# Side-chain changes in a minibinder against an oyster TRAIP-like protein

The helical site on the E3 ubiquitin-protein ligase TRAIP-like from Saccostrea cucullata posed a problem of mixed chemistry: leucines, isoleucines and tyrosines lay among acidic and basic side chains. A two-helix, 63-residue minibinder had to cover the nonpolar patches while accommodating their charged neighbours. All structures and effects of mutations were inferred by computation, and none was measured.

Target sequence: MNAQCSIFSEHFFNDLSLGIAAVQCGHTFHKGCLSTWLKNSKTCPKCRCRVDPTRVINRLFFDEDAHDDNEGDDTEEWKLKTKVKSLKEKLKTVKKERDLLELEVIYLKESITKERETCSKIKQKFSQYQNIERLLKECEVDIKETIQEYDESTKEDLATYCSVLKRKYDKNKSEKKKVKSEFKKFRQACE

Starting binder: SEEERKLLEYMLDFLFALLQFLRLLIRRETESGGSSEKINRLRDRYERAMRAYREVRRIAREQ

Predicted structure:
């Protein structure tokens, strides 16, 4: 049975340091609480009956019921409610962390896919240029063999075709320069 | 890329010049009554250069 001090609404404990006092009307209070009250009013704090401070019962002891564990049930329920609250907080935290990790996994998978596509494109382009290099090397060997099979007249013909190639290159370079200039003028006009 | 396109155009110009040169040599050997073996070697070289030209042209068009 939990008796309460009506002055401060505190439960009485089997703690002798707080002490319990009773007034003539039967109401009980902490000794300190009652003493303080009686300095200002000679009445019971709860029922306001006149109190004779000399007749206050300052020695009250309560037997604890060793066979009654019903207070343990209330305490045990409070402990379980506290634990449930703690576990709910932990669960909320873990769910939040899981959700963040799931987003990171999605991002990383997309990043991996993008990198694989880039790598595949680079490999394909590299293979194409390897094939061109092989073909050009075969042509280089063919040129060397062709030159070796012919006399100075043939070498003069080769020099003539190099001159033709140079003129063609110079023409293409000039036309390319003209196209670049026209494109620059067009871009400036649009800005 | 602009630099890649320029390189491919240079390769095409080179291969085109080589093809013209080989055509000239084949014509000269045919007109002068050159050996069938020599003419066939020149034709093989022409075909290899044409194969290279087509491959470079294909890649250039994909750009």
């Amino acid at each position: 049975m939990n008796a309460q001090c009506s002055i401060f609404s505190e439960h009485f404990f089997n703690d002798l340091s707080l002490g319990i006092a009773a007034v003539q009307c039967g109401h009980t209070f902490h000794k300190g609480c009652l003493s303080t009250w009686l300095k200002n009013s000679k009445t019971c704090p709860k029922c306001r009956c006149r109190v004779d401070p000399t007749r206050v019962i300052n020695r009250l002891f309560f037997d604890e019921d060793a066979h009654d564990d019903n207070e343990g049930d209330d305490t045990e329920e409070w402990k379980l409610k506290t634990k449930v609250k703690s576990l709910k907080e932990k669960l909320k935290t873990v769910k939040k962390e899981r959700d963040l990790l799931e987003l990171e996994v999605i991002y990383l998978k997309e990043s991996i896919t993008k990198e694989r596509e880039t790598c595949s494109k680079i490999k394909q382009k590299f293979s194409q240029y390897q094939n061109i290099e092989r073909l050009l090397k075969e042509c280089e060997v063919d040129i060397k063999e062709t030159i070796q099979e012919y006399d100075e007249s043939t070498k003069e013909d080769l020099a003539t075709y190099c001159s033709v190639l140079k003129r063609k290159y110079d023409k293409n370079k000039s036309e390319k320069k003209k196209v670049k200039s026209e494109f620059k003028k067009f871009r400036q006009a649009c800005e | 890329s602009e630099e890649e396109r320029k390189l491919l155009e240079y390769m095409l110009d080179f291969l085109f010049a080589l093809l013209q040169f080989l055509r000239l040599l084949i014509r000269r050997e045919t007109e002068s009554g050159g050996s069938s073996e020599k003419i066939n070697r020149l034709r093989d070289r022409y075909e290899r250069a044409m194969r290279a030209y087509r491959e470079v042209r294909r890649i250039a068009r994909e750009q």

Residues numbered above 100 belong to the target, and the rest to the binder. Each mutant was built from and compared with the reference, the best design up to that point.

## F14L and F21L

This mutant was predicted to lose affinity. On the binder's first helix, F14 had rested against target I143, whereas L14 found no stable partner. L21 kept the contact with L158 and added Y161. The loss at position 14 was a plausible cause, but the two mutations were not separated.

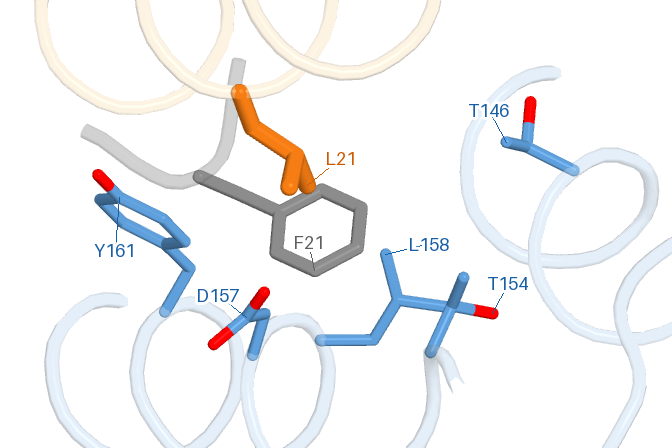
F21L near target L158 and Y161, with the old side chain gray, the new one orange and target residues blue. These views use one predicted model apiece and draw its polar contacts as dashes; a bond that most other predictions lack is treated as absent in the text.

## L18Q

Predicted affinity was maintained, and the reference stayed. Like the leucine, Q18 lay against target C139 and I143, and its amide added a hydrogen bond to the C139 backbone. That bond may have offset the cost of burying a polar group.

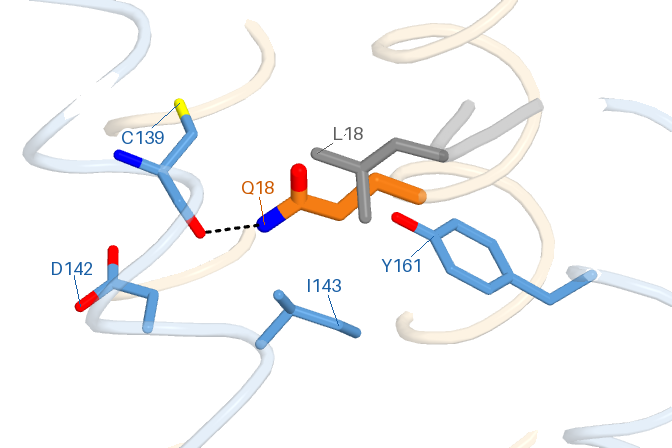
L18Q near target C139 and I143.

## M11S

Compared with the reference, M11S showed a predicted gain in affinity and was carried forward. M11 had touched target I132 and L136, while the much smaller serine hydrogen-bonded to N172. Binder L7 gained contact with Y129 and K6 with E175, although E4 lost its hydrogen bond to Y129. Removing bulk may have let the first helix settle against the target around N172.

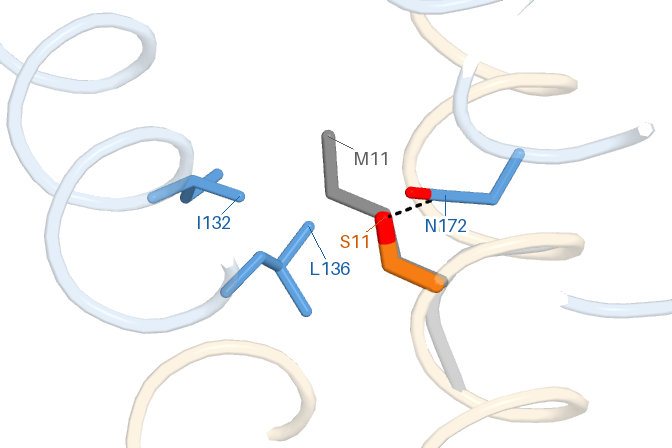
M11S near target I132, L136 and N172, with the old binder superimposed on the new pose.

## L18Q on the M11S background

Here the mutation was expected to cost affinity. L18 now reached target L165 as well as C139 and I143. Glutamine again bonded to the C139 backbone but missed L165, suggesting that the leucine had more to contribute in this setting.

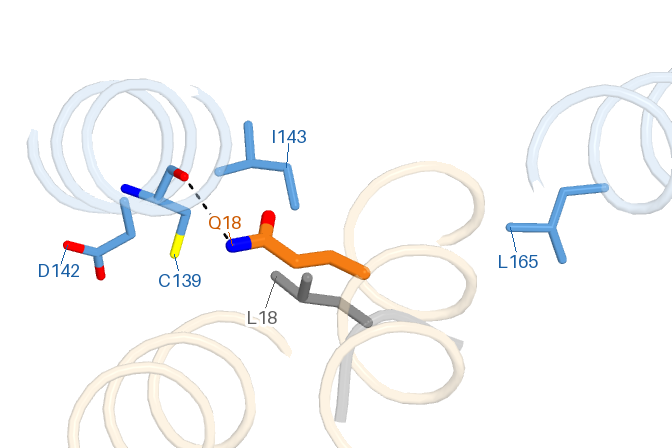
L18Q near target C139, I143 and L165.

## L24F

Modelled affinity decreased. The ring kept the leucine's contact with target Y161 and added L158, but binder K6 and L7 came away from E175. The extra bulk may have shifted the first helix at the expense of its other end.

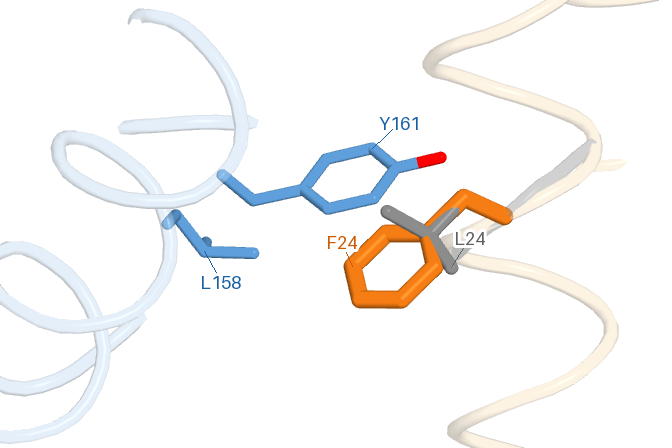
L24F near target L158 and Y161, with the old binder overlaid on the new pose.

## K6R and F14L

Relative to the reference, this pair showed a large predicted loss of affinity. K6 had touched target E175, and F14 had been nestled among L136, I143, L165, K168 and Y169. Neither replacement held a lasting contact, and binder L7 lost Y129 and V179. The cost could not be assigned to either mutation alone.

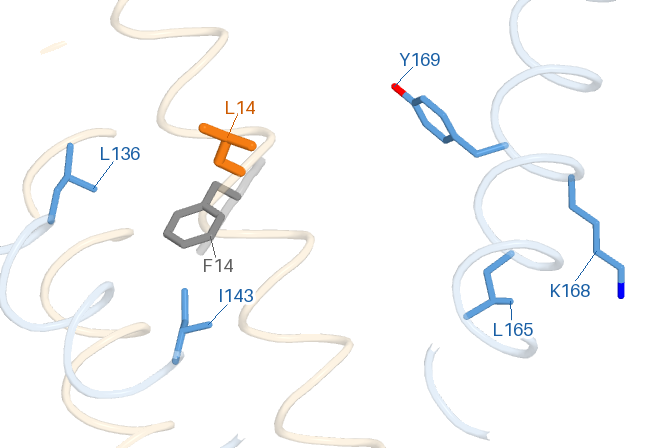
F14L near target L136, I143, L165, K168 and Y169.

## E29Q

The mutant was predicted to lose much of its affinity. E29 had hydrogen-bonded to Y150 in a target loop. Q29 made no persistent contact, and binder L25 lost Y150 too. A carboxylate accepts a tyrosine's hydrogen bond more strongly than an amide does, which may explain the cost of so modest a change.

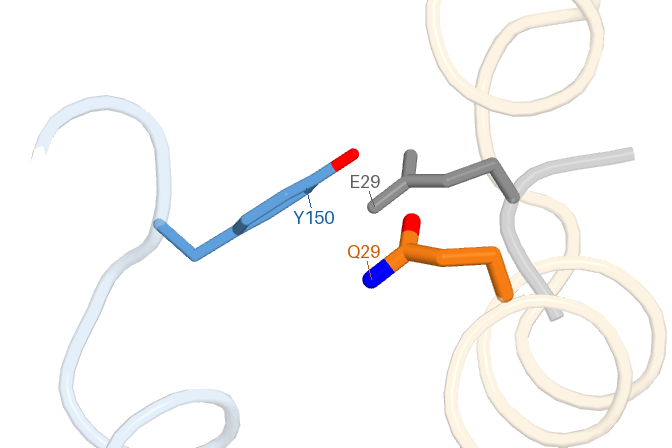
E29Q near target Y150.

## R45K and V56A

Computed affinity fell sharply. On the second helix, R45 had formed salt bridges with target E145 and E149. Lysine retained E145 and a hydrogen bond to T146, but lost E149. A56 only grazed I132, which valine had covered. Either the missing guanidinium or the reduced nonpolar surface could have been responsible.

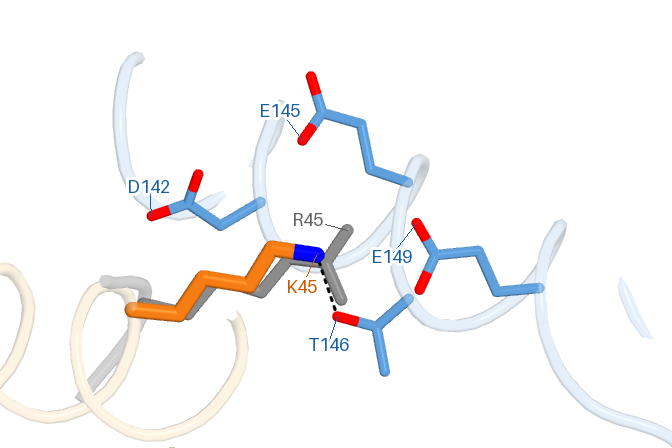
R45K near target D142, E145, T146 and E149.

## E4V and I59F

Against the reference, this mutant showed lower predicted affinity. V4 still touched target Y129 but could not replace the glutamate's salt bridge with K125. F59 met I132 just as isoleucine had. The broken ion pair was the more visible change, though its effect was not isolated.

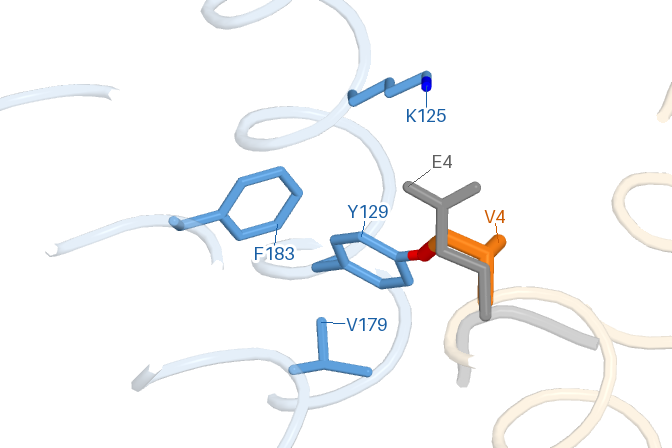
E4V near target K125 and Y129.

## F14E

This mutant was expected to bind far more weakly. Glutamate kept none of the ring's contacts with target L136, I143, L165, K168 and Y169, and formed no salt bridge with K168. A charge probably suited this largely nonpolar pocket poorly.

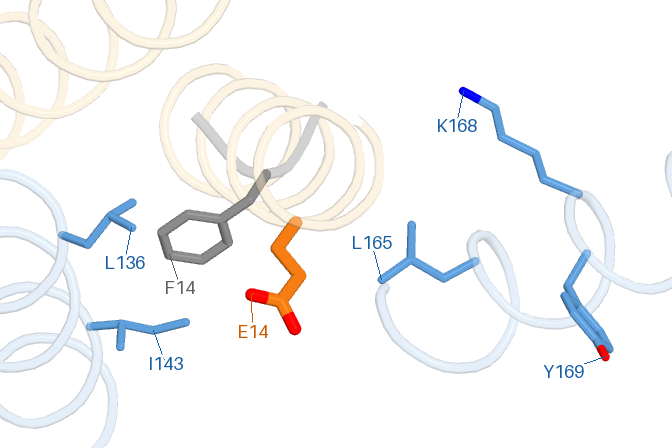
F14E near target L136, I143, L165, K168 and Y169.

## R28Y and R48Y

Predicted affinity decreased. R28 and R48 had formed salt bridges with target D157 and D142, respectively. Y28 instead lay along D157, L158 and Y161, while Y48 touched L135 and C139 and hydrogen-bonded to E138. Together, the broader contacts apparently did not repay the lost charge pairing.

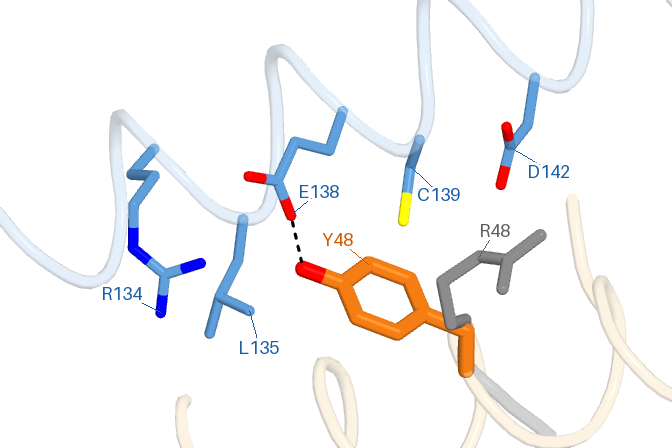
R48Y near target L135, E138, C139 and D142, with the old binder superimposed on the new pose.

## E3K

Compared with the reference, E3K showed a modelled loss of affinity. E3 had sat near target E175 and E182, so reversing its charge might have relieved repulsion. Yet K3 only brushed these residues, K178 and V179, without forming a salt bridge. The contacts did not clearly explain the loss.

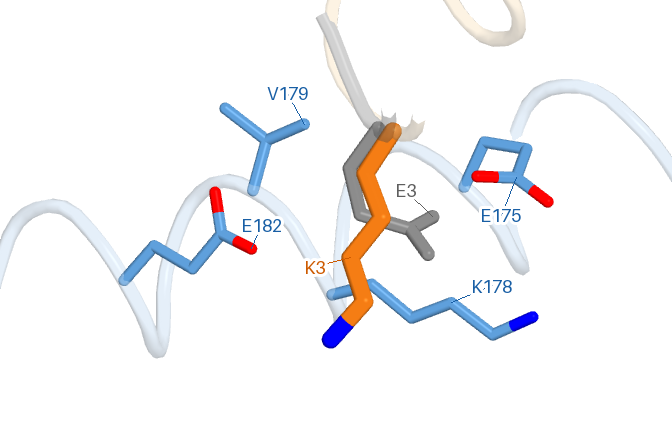
E3K near target E175, K178, V179 and E182.

## F21W and E29M

The pair was predicted to weaken binding. F21 had fitted among target L158, Y161, C162 and L165. The larger tryptophan kept only L158 of these and turned toward I143, T146 and T154. M29 touched Y150 but lost the hydrogen bond. Either change could have contributed.

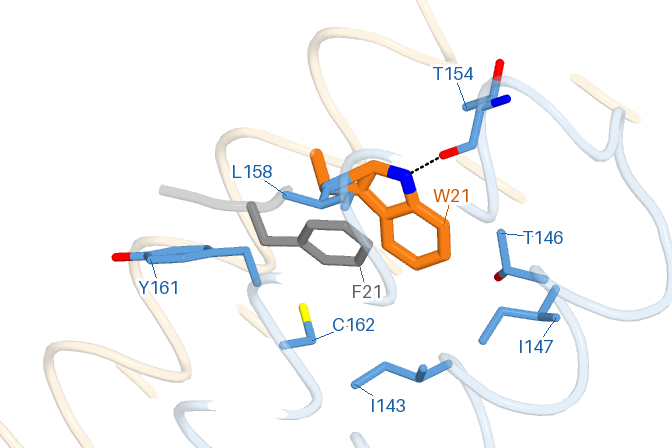
F21W near target I143, T146, T154, L158, Y161 and C162.

## L7F and Y10S

Predicted affinity increased, and this mutant became the reference. F7 kept the leucine's contacts with target E175, K176 and V179, while exchanging Y129 for I132 and L136. S10 gave up the tyrosine's contact with E175, stayed against K171 and hydrogen-bonded to N172. The ring may have covered surface that M11 once occupied, with the serine adding a polar anchor, but neither was tested alone.

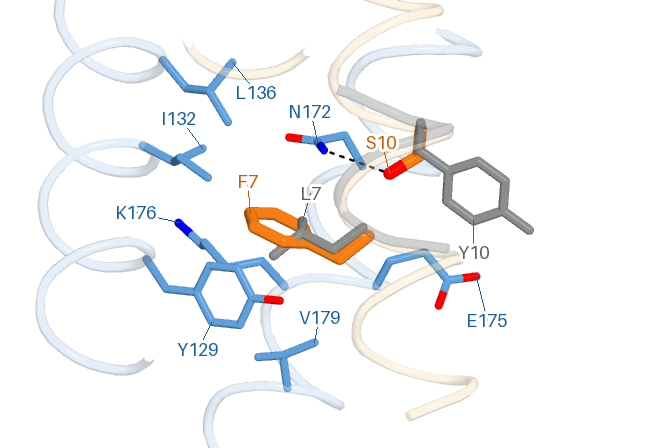
L7F and Y10S near target I132, L136, N172, E175, K176 and V179.

## L18Q on the L7F/Y10S/M11S background

Against the new reference, L18Q showed a large computed loss of affinity. Glutamine again bonded to the target's C139 backbone and missed L165, while binder K6 and F7 lost E175. The local changes resembled those on the M11S background and did not explain the steeper penalty.

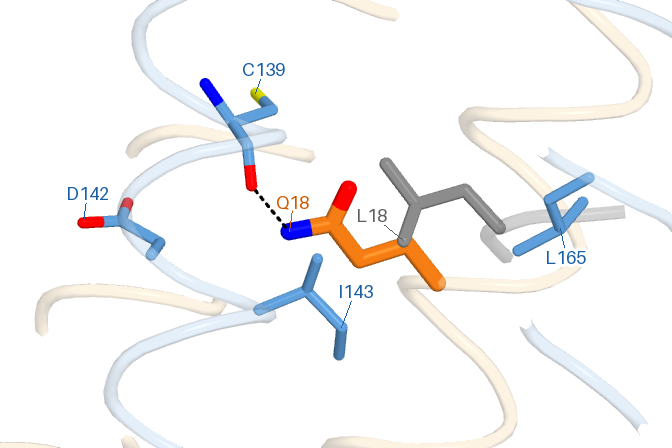
L18Q near target C139, D142, I143 and L165.

## F14L

The mutant was expected to keep about the same affinity and was not adopted. L14 lost target L136, I143 and L165, but held K168 and Y169 and added N172. Unlike in the earlier double mutants, leucine stayed engaged, perhaps because the changes at positions 7 and 10 supported the helix.

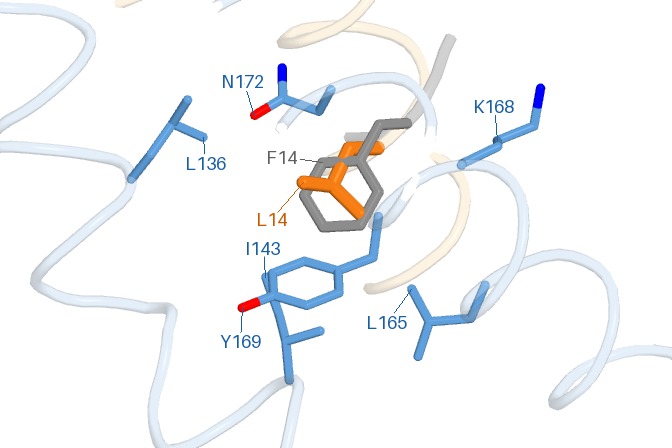
F14L near target L136, I143, L165, K168, Y169 and N172.

## L42I and E62Y

Modelled affinity was maintained, leaving the reference unchanged. On the second helix, L42 had skimmed target T146 and Y150, and I42 skimmed only Y150. Y62 lost the glutamate's faint contact with Q128. Both positions seemed too peripheral to matter much.

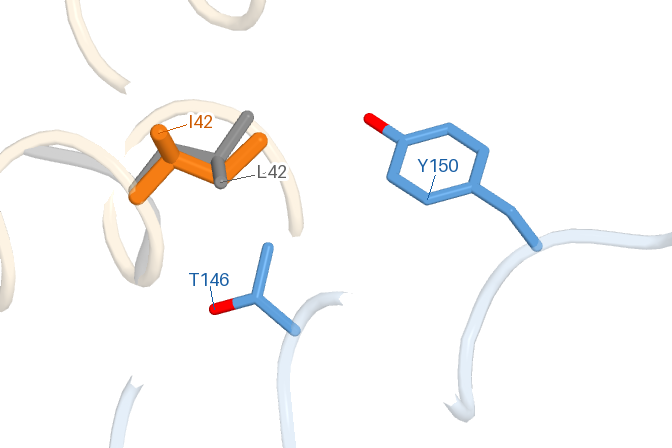
L42I near target T146 and Y150.

## D13E and Q20D

Relative to the reference, this pair showed essentially no change in predicted affinity and was not kept. D13 had scarcely reached target K168, whereas the longer E13 formed salt bridges with K168 and K171. Position 20 had no regular partner before or after. Exposure to water may have limited the value of the new ion pairs.

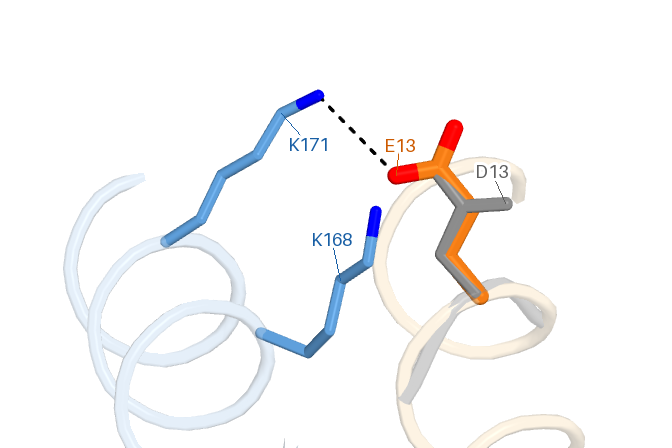
D13E near target K168 and K171.

## The resulting design

The best design carried L7F, Y10S and M11S. Its predicted binding was far better than that of the start, and its interface was modelled with confidence.

Final binder: SEEERKFLESSLDFLFALLQFLRLLIRRETESGGSSEKINRLRDRYERAMRAYREVRRIAREQ

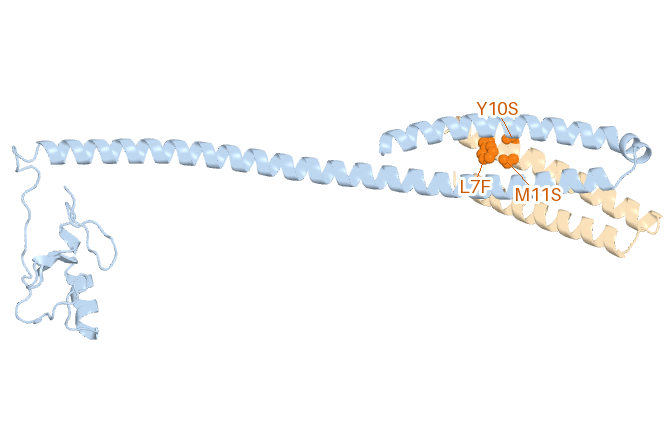
The whole final complex, with the target pale blue, the binder pale orange and side chains that differ from the start as orange spheres.

## What the target wanted from a binder

The predictions favored nonpolar side chains along the first helix: F7 between target I132, L136 and V179, L18 against C139, I143 and L165, and F21 beside L158 and Y161. Position 14 accepted phenylalanine or, on the final background, leucine. Small hydroxyl side chains at positions 10 and 11 suited target N172.

Around this core, they favored keeping E29 opposite target Y150. Double mutants gave less direct support for E4 opposite K125, for arginines at 28, 45 and 48 facing the target's acidic residues, and for V56 against I132.

The predictions disfavored glutamate at 14, glutamine at 29, lysine at 3, phenylalanine at 24 and, once S11 was present, glutamine at 18. Extra contacts or salt bridges did not by themselves raise predicted affinity, and a mutation tolerated in one background could be costly in another.